Client: My target is a carrier domain-containing protein from Streptomyces, possibly just one domain of it: MDAEREARIAEVAVKARPLWAEHRDSGVLQEFLKEIGCDSVDAVMVTRQVVKCSLGEAQEMFLTAPCRATELAAHNALMDALERSQGAT

The starting design is a 90-residue minibinder: MEEIDEKRIEKLIEELSKVLGVPAELFRKLFSNEELREIAVKYLNKGNFLEALILMYKADKGSKAYKLVKKQYDRYKRIGKLLKKEAKKQ

Computed backbone of the complex, before any changes:
């Protein structure tokens, strides 16, 4: 992880920390991160720092967030299309 | 603007090649199909979720994150085998 990414994650964490302290709700936190364009690995790392949880717990919060459901669906649609392209017998 | 989309598609191809264990050239061929390419562009416009899944795969095998994504990785292995099999028929 390079210094620019670390600085970006730290900046987002500063903004997200009060939100977590007030609500303590994973859905609220993940919606905020999505709204400001914090995605994938960055969102996981911010979640870990803000919630002060394990990397695995942060990944679970990200993966299961309702606001990320469309991203997961788009990913699965791509996997379905790849599998379908080879599904002929 | 089209050049930017092409770079994102190339990065996706490299990541798929790594995760699925399939040569990148096969994905370049597959994504020459307009329908499949459109699905990939829609996926990239939603955000690159694959990087998060790669991070979860590298997590400790006893972790909850690893258990959640294991089914997805088993699927990746199946898809990779199918794609390699089709490539060899040529």
């Amino acid at each position: 992880m390079d210094a620019e990414r670390e600085a970006r994650i730290a900046e987002v964490a500063v903004k997200a920390r009060p939100l977590w302290a007030e609500h303590r709700d994973s859905g609220v936190l993940q919606e905020f991160l999505k709204e400001i364009g914090c995605d994938s690995v960055d969102a996981v790392m911010v979640t870990r720092q803000v919630v002060k949880c394990s990397l695995g717990e942060a990944q679970e919060m990200f993966l299961t967030a309702p606001c990320r459901a469309t991203e997961l669906a788009a990913h699965n649609a791509l996997m379905d299309a790849l599998e379908r392209s080879q599904g002929a017998t | 603007m089209e050049e930017i989309d092409e770079k994102r598609i190339e990065k996706l191809i490299e990541e798929l090649s790594k995760v699925l264990g399939v040569p990148a050239e096969l994905f370049r061929k597959l994504f020459s199909n307009e329908e499949l390419r459109e699905i990939a562009v829609k996926y990239l416009n939603k955000g690159n979720f694959l990087e998060a899944l790669i991070l979860m795969y590298k997590a400790d095998k006893g972790s909850k994150a690893y258990k959640l994504v294991k089914k997805q990785y088993d699927r990746y292995k199946r898809i990779g085998k199918l794609l390699k099999k089709e490539a060899k028929k040529q």

How does it sit?

Consultant: Binder helices 2 to 5 meet the target's last long helix, including its H75, L78, M79 and L82. Helix 4, the following loop and the start of helix 5 also cover the target's G56 to L63. All structures and outcomes here are computed predictions, with no assay behind them.

Client: What does the first trial, E35R, do?

Consultant: It ranks level with the start, which remains the running best. In helix 3, the glutamate only grazes the target's R84, and arginine finds no lasting partner, so the charge reversal seems to matter little.

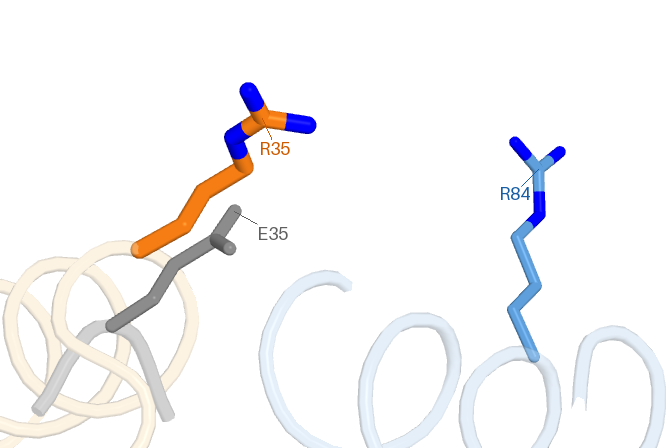
E35R near the target's R84, with the old side chain gray, the new one orange and target residues blue. Each close-up shows one of several predicted models, with close polar atoms joined by dashes; the discussion ignores those that don't recur across predictions.

Client: And F27Y, in helix 2?

Consultant: The ranking holds steady, and the edit is left behind. Phenylalanine rests on the target's L82, but the tyrosine variant cannot be placed reliably, so the hydroxyl's role is unknown.

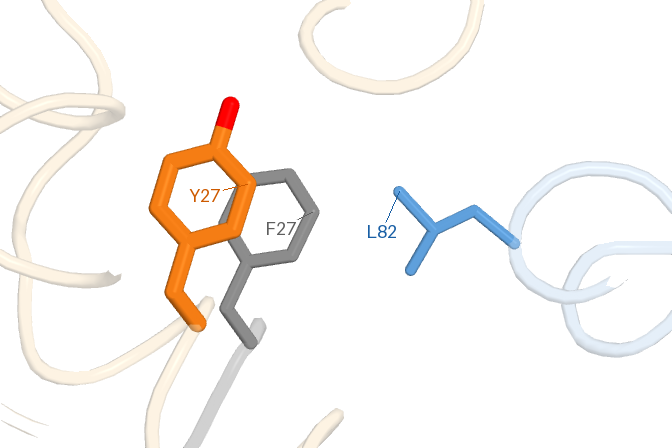
F27Y beside the target's L82.

Client: How about L68R/L83F, both in helix 5?

Consultant: Predicted binding is essentially unchanged, so the start stays. Arginine adds a salt bridge to the target's E60, which leucine simply lay against. Phenylalanine keeps the contact with the target's Q86 and reaches its L82. Binder L36 and K64 lose contacts, which may offset those gains.

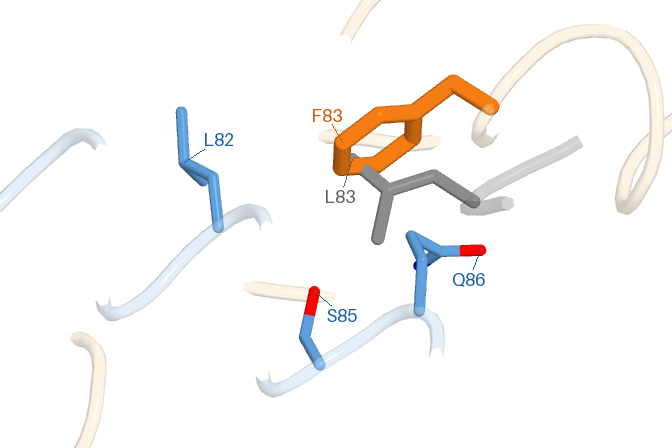
L83F with the target's L82, S85 and Q86.

Client: What comes of L30M?

Consultant: It ranks neither better nor worse and is set aside. In helix 2, leucine skims the target's L82, S85 and Q86. The more flexible methionine settles against that L82, to no evident benefit.

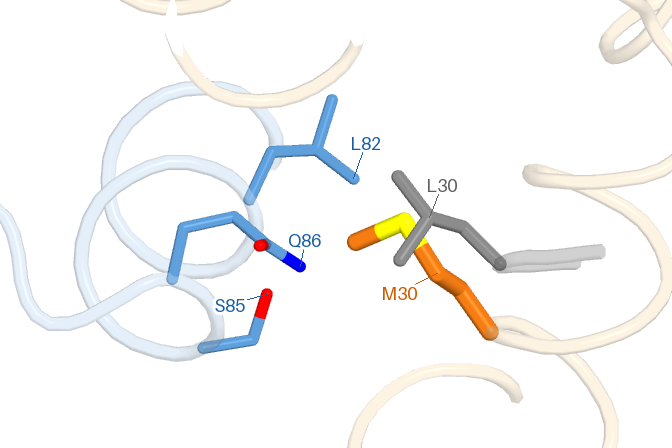
L30M facing the target's L82, S85 and Q86.

Client: And Y76F/L83G, in helix 5?

Consultant: That pair ranks worse and is dropped. Tyrosine hydrogen-bonds to the target's H75 and lies against its M79, while leucine meets its Q86. The variant's position is uncertain. Phenylalanine lacks the hydroxyl, and glycine removes a side chain and tends to loosen helices, so either could be responsible.

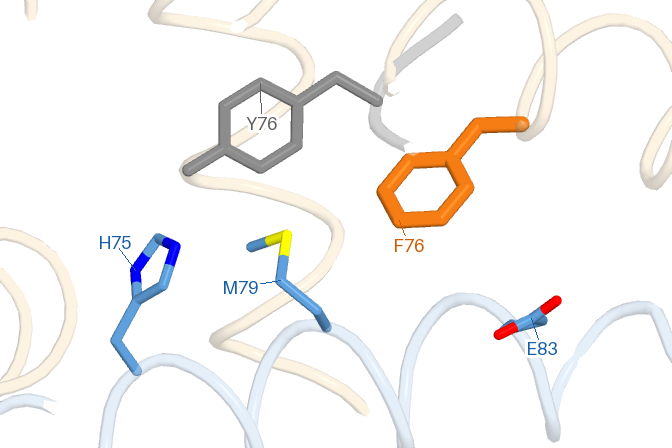
Y76F, overlaid on the earlier design's pose, with the target's H75, M79 and E83.

Client: What about M56L, in helix 4?

Consultant: The ranking hardly moves, so methionine stays. It touches the target's Q59 and L63, whereas the shorter leucine reaches only Q59. That L63 contact appears dispensable.

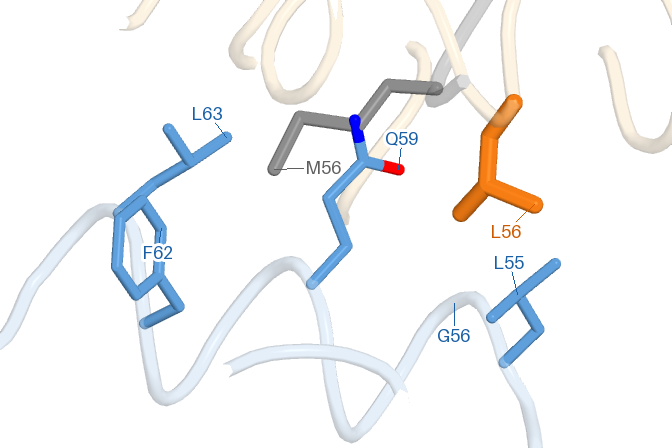
M56L among the target's L55, G56, Q59, F62 and L63.

Client: How does K46R fare?

Consultant: It ties with the running best and is not kept. The helix 3 lysine lies along the target's E71 and A74. Arginine retains only A74 and, despite its charge, forms no salt bridge with E71.

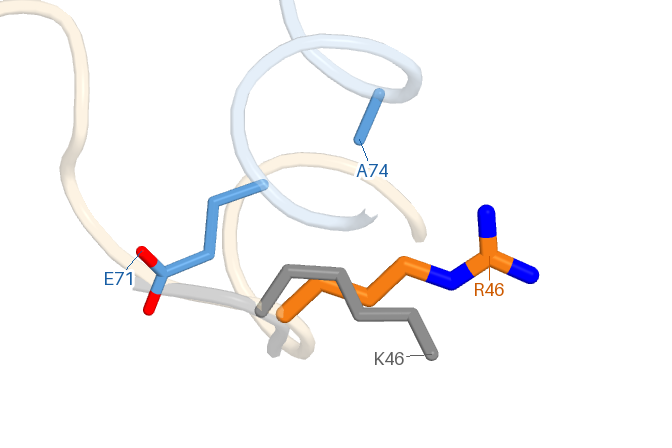
K46R near the target's E71 and A74.

Client: And E51Q/A65S?

Consultant: Predicted binding stays much the same, and neither edit is carried forward. In helix 4, glutamine loosens the glutamate's contact with the target's V41. In the following loop, alanine touches the target's G56 and Q59; serine gives up Q59 but hydrogen-bonds to the G56 backbone.

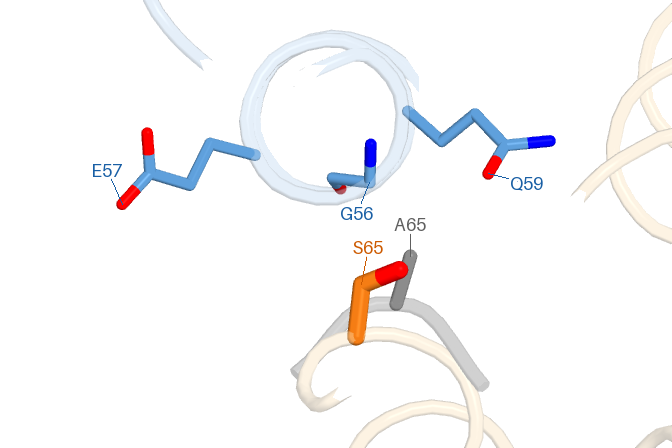
A65S with the target's G56, E57 and Q59.

Client: What happens with L20W/L68H?

Consultant: This design is predicted to bind more tightly and becomes the running best. In helix 1, leucine has no stable target contact, but the large tryptophan ring reaches the target's M79 and L82. Histidine, like the leucine it replaces, sits against the target's E60. Extra hydrophobic burial is a plausible cause, though neither edit appears alone, so the credit belongs to the pair.

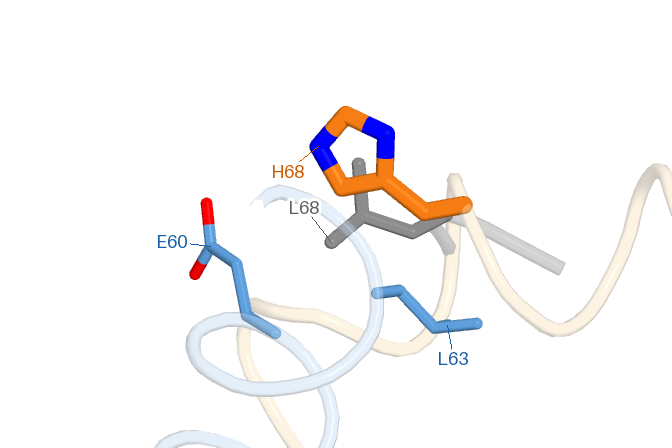
L68H beside the target's E60 and L63.

Client: On that background, what does M56Y do?

Consultant: It ranks better and is carried forward. Methionine contacts the target's Q59 and L63, with a backbone hydrogen bond to Q59, yet tyrosine only brushes Q59. Elsewhere, binder N48 and A52 gain backbone hydrogen bonds to the target's S40 and Q59 respectively, and binder H68 reaches the target's L63. Binder R75 loses its salt bridges to the target's D80 and E83. The benefit may come from a resettling of the interface, since the ring's own contacts do not explain it.

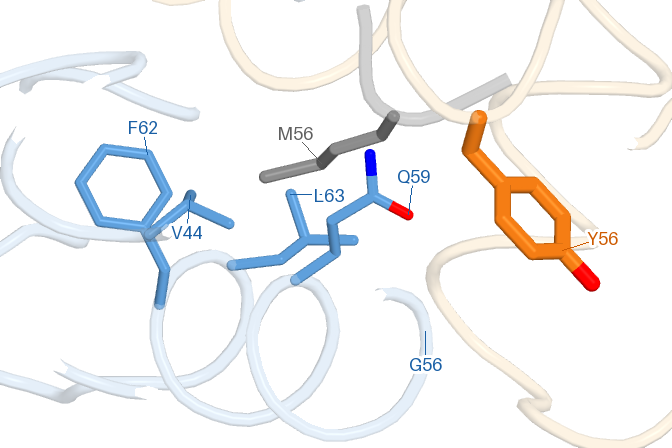
M56Y among the target's V44, G56, Q59, F62 and L63.

Client: How about L83A?

Consultant: The variant is predicted to bind far more weakly, so leucine stays. The contact with the target's Q86 looks modest, yet with alanine there is no dependable placement of the binder. Since phenylalanine was tolerated in an earlier pair, this end of helix 5 probably needs hydrophobic bulk.

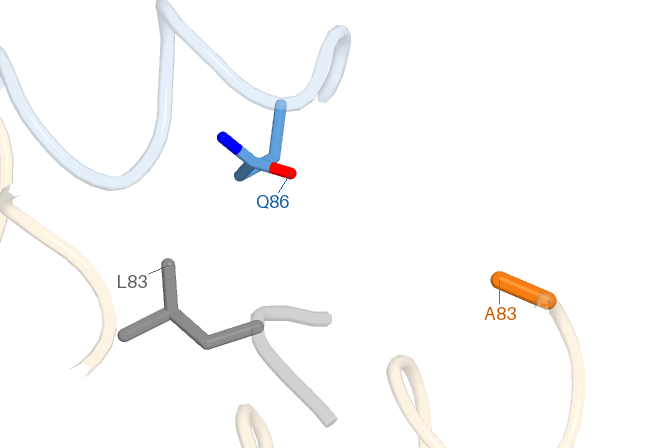
L83A, overlaid on the earlier design's pose, with the target's Q86.

Client: And Q72R, also in helix 5?

Consultant: It ranks far worse and is discarded. Glutamine lies against the target's L63 and hydrogen-bonds to its N76. Arginine trades both for a salt bridge with the target's E60, while binder N48 and Y66 lose hydrogen bonds. The site seems to suit a neutral amide better than a long, charged side chain.

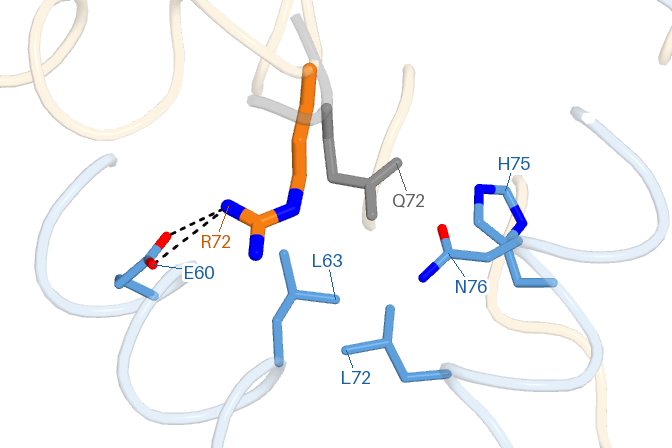
Q72R with the target's E60, L63, L72, H75 and N76.

Client: What is the outcome for L50H?

Consultant: There is no real change in rank, and the running best stands. The helix 4 leucine rests on the target's H75, which histidine scarcely reaches. Binder R75 regains a salt bridge to the target's D80 while binder F27 and H68 lose hydrophobic contacts, perhaps an even trade.

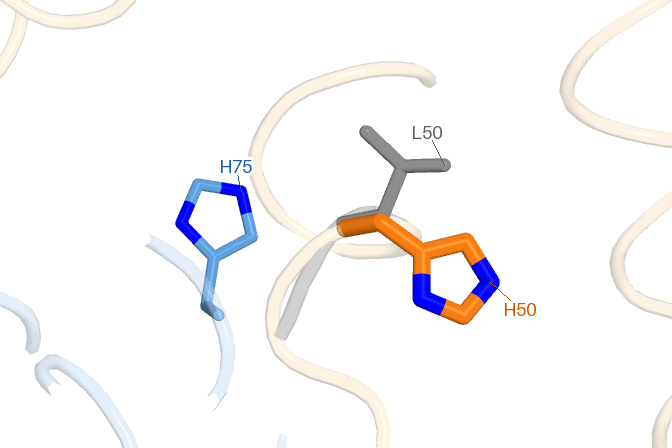
L50H next to the target's H75.

Client: And A40V, in helix 3?

Consultant: Predicted binding is weaker, so alanine remains. Both side chains only graze the target's L78. With valine, however, binder F27, F31 and H68 lose contact with the target's L82, L78 and L63 respectively. The branched side chain may nudge the helices out of place, and the return of binder R75's salt bridges does not make up the loss.

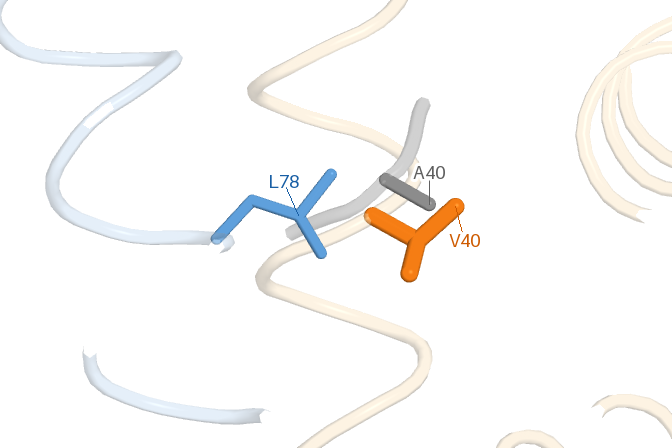
A40V near the target's L78.

Client: What does F49Q do?

Consultant: It ranks far worse than the running best and goes no further. From helix 4, phenylalanine nestles among the target's F62, L63, R68, E71, L72 and H75. Glutamine keeps only F62 and E71, adding a hydrogen bond to the latter. That bond is probably a poor substitute for an aromatic ring filling a largely hydrophobic pocket.

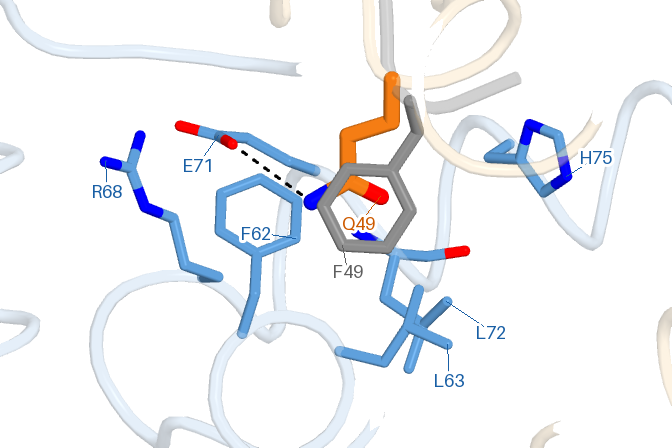
F49Q among the target's F62, L63, R68, E71, L72 and H75.

Client: How about Y66P?

Consultant: With this edit the design is predicted to bind more tightly, making it the running best. In the loop before helix 5, proline loses tyrosine's hydrogen bond to the target's S54 but still lies against its G56, E57 and E60. Binder Q72 gains a hydrogen bond to the target's H75, and binder R75 a salt bridge to its D80. Proline restricts the backbone, so it may hold the loop in a shape that seats helix 5 well.

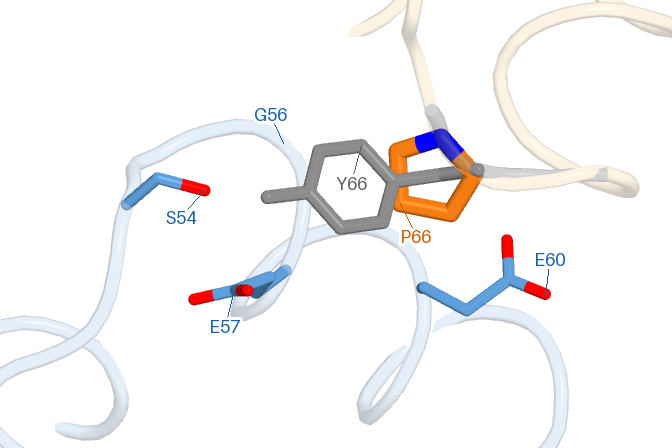
Y66P with the target's S54, G56, E57 and E60.

Client: And A52M, in helix 4?

Consultant: The rank is about even, so the edit is not adopted. Alanine has no persistent contact at this stage, while methionine reaches the target's S40, V44, F62 and L63. Binder E51 gains a salt bridge to the target's R5 but also nears its negatively charged D39, and that repulsion may cancel some of the gain.

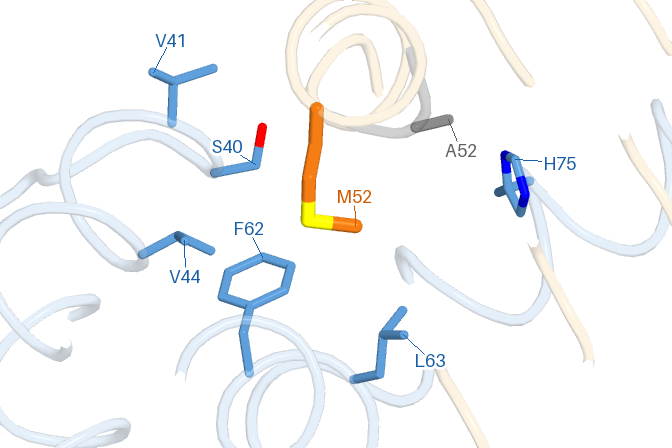
A52M among the target's S40, V41, V44, F62, L63 and H75.

Client: What about L55N/L83S?

Consultant: The pair ranks far worse and is dropped. Binder L55, in helix 4, only skims the target's Q59, and binder L83 meets its Q86. With both made polar, the model cannot position the binder with any certainty. The result fits a need for bulk at position 83, but the asparagine's share cannot be separated.

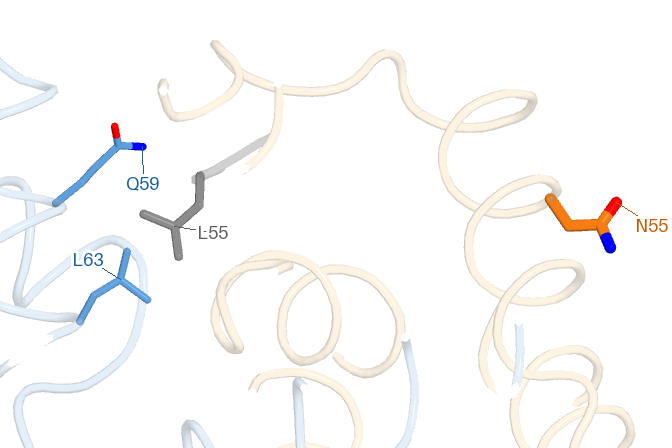
L55N, overlaid on the earlier design's pose, with the target's Q59 and L63.

Client: Which design is best overall?

Consultant: The one carrying L20W/M56Y/Y66P/L68H, which ranks far better than the start and has a confidently predicted interface. Its sequence is: MEEIDEKRIEKLIEELSKVWGVPAELFRKLFSNEELREIAVKYLNKGNFLEALILYYKADKGSKAPKHVKKQYDRYKRIGKLLKKEAKKQ

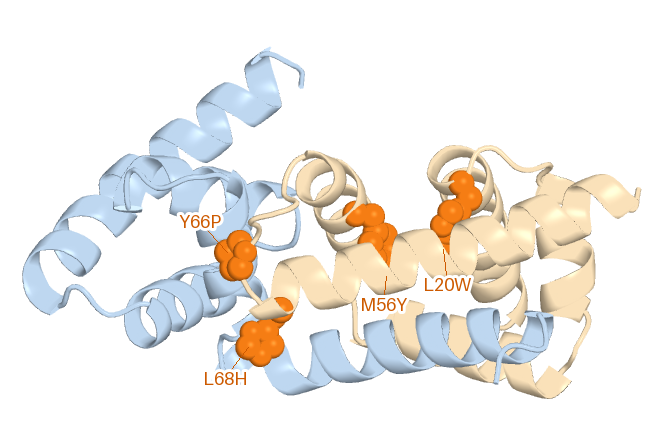
The final complex, with the target pale blue, the binder pale orange and the side chains that differ from the start as orange spheres.

Client: So what does this target want from a binder?

Consultant: The predictions favor broad hydrophobic cover of the target's L78, M79 and L82, supplied by binder W20, F27, F31, I39, Y43 and I79. They favor a large hydrophobic residue at binder position 83 and a small one at 40. Phenylalanine also beats glutamine at binder position 49, although it is not among the final model's steady contacts.

Polar contacts complete the fit. Binder Q72 offers a neutral amide to the target's H75 and N76, and binder H68 hydrogen-bonds to its E60. Proline at binder position 66 is favored beside the target's G56 and E57, and tyrosine at 56, perhaps indirectly.

The changes to avoid are shrinking binder position 83, crowding 40, and putting glutamine at 49 or arginine at 72. Here, a new salt bridge or hydrogen bond is not predicted to make up for displacing a side chain that already fits well.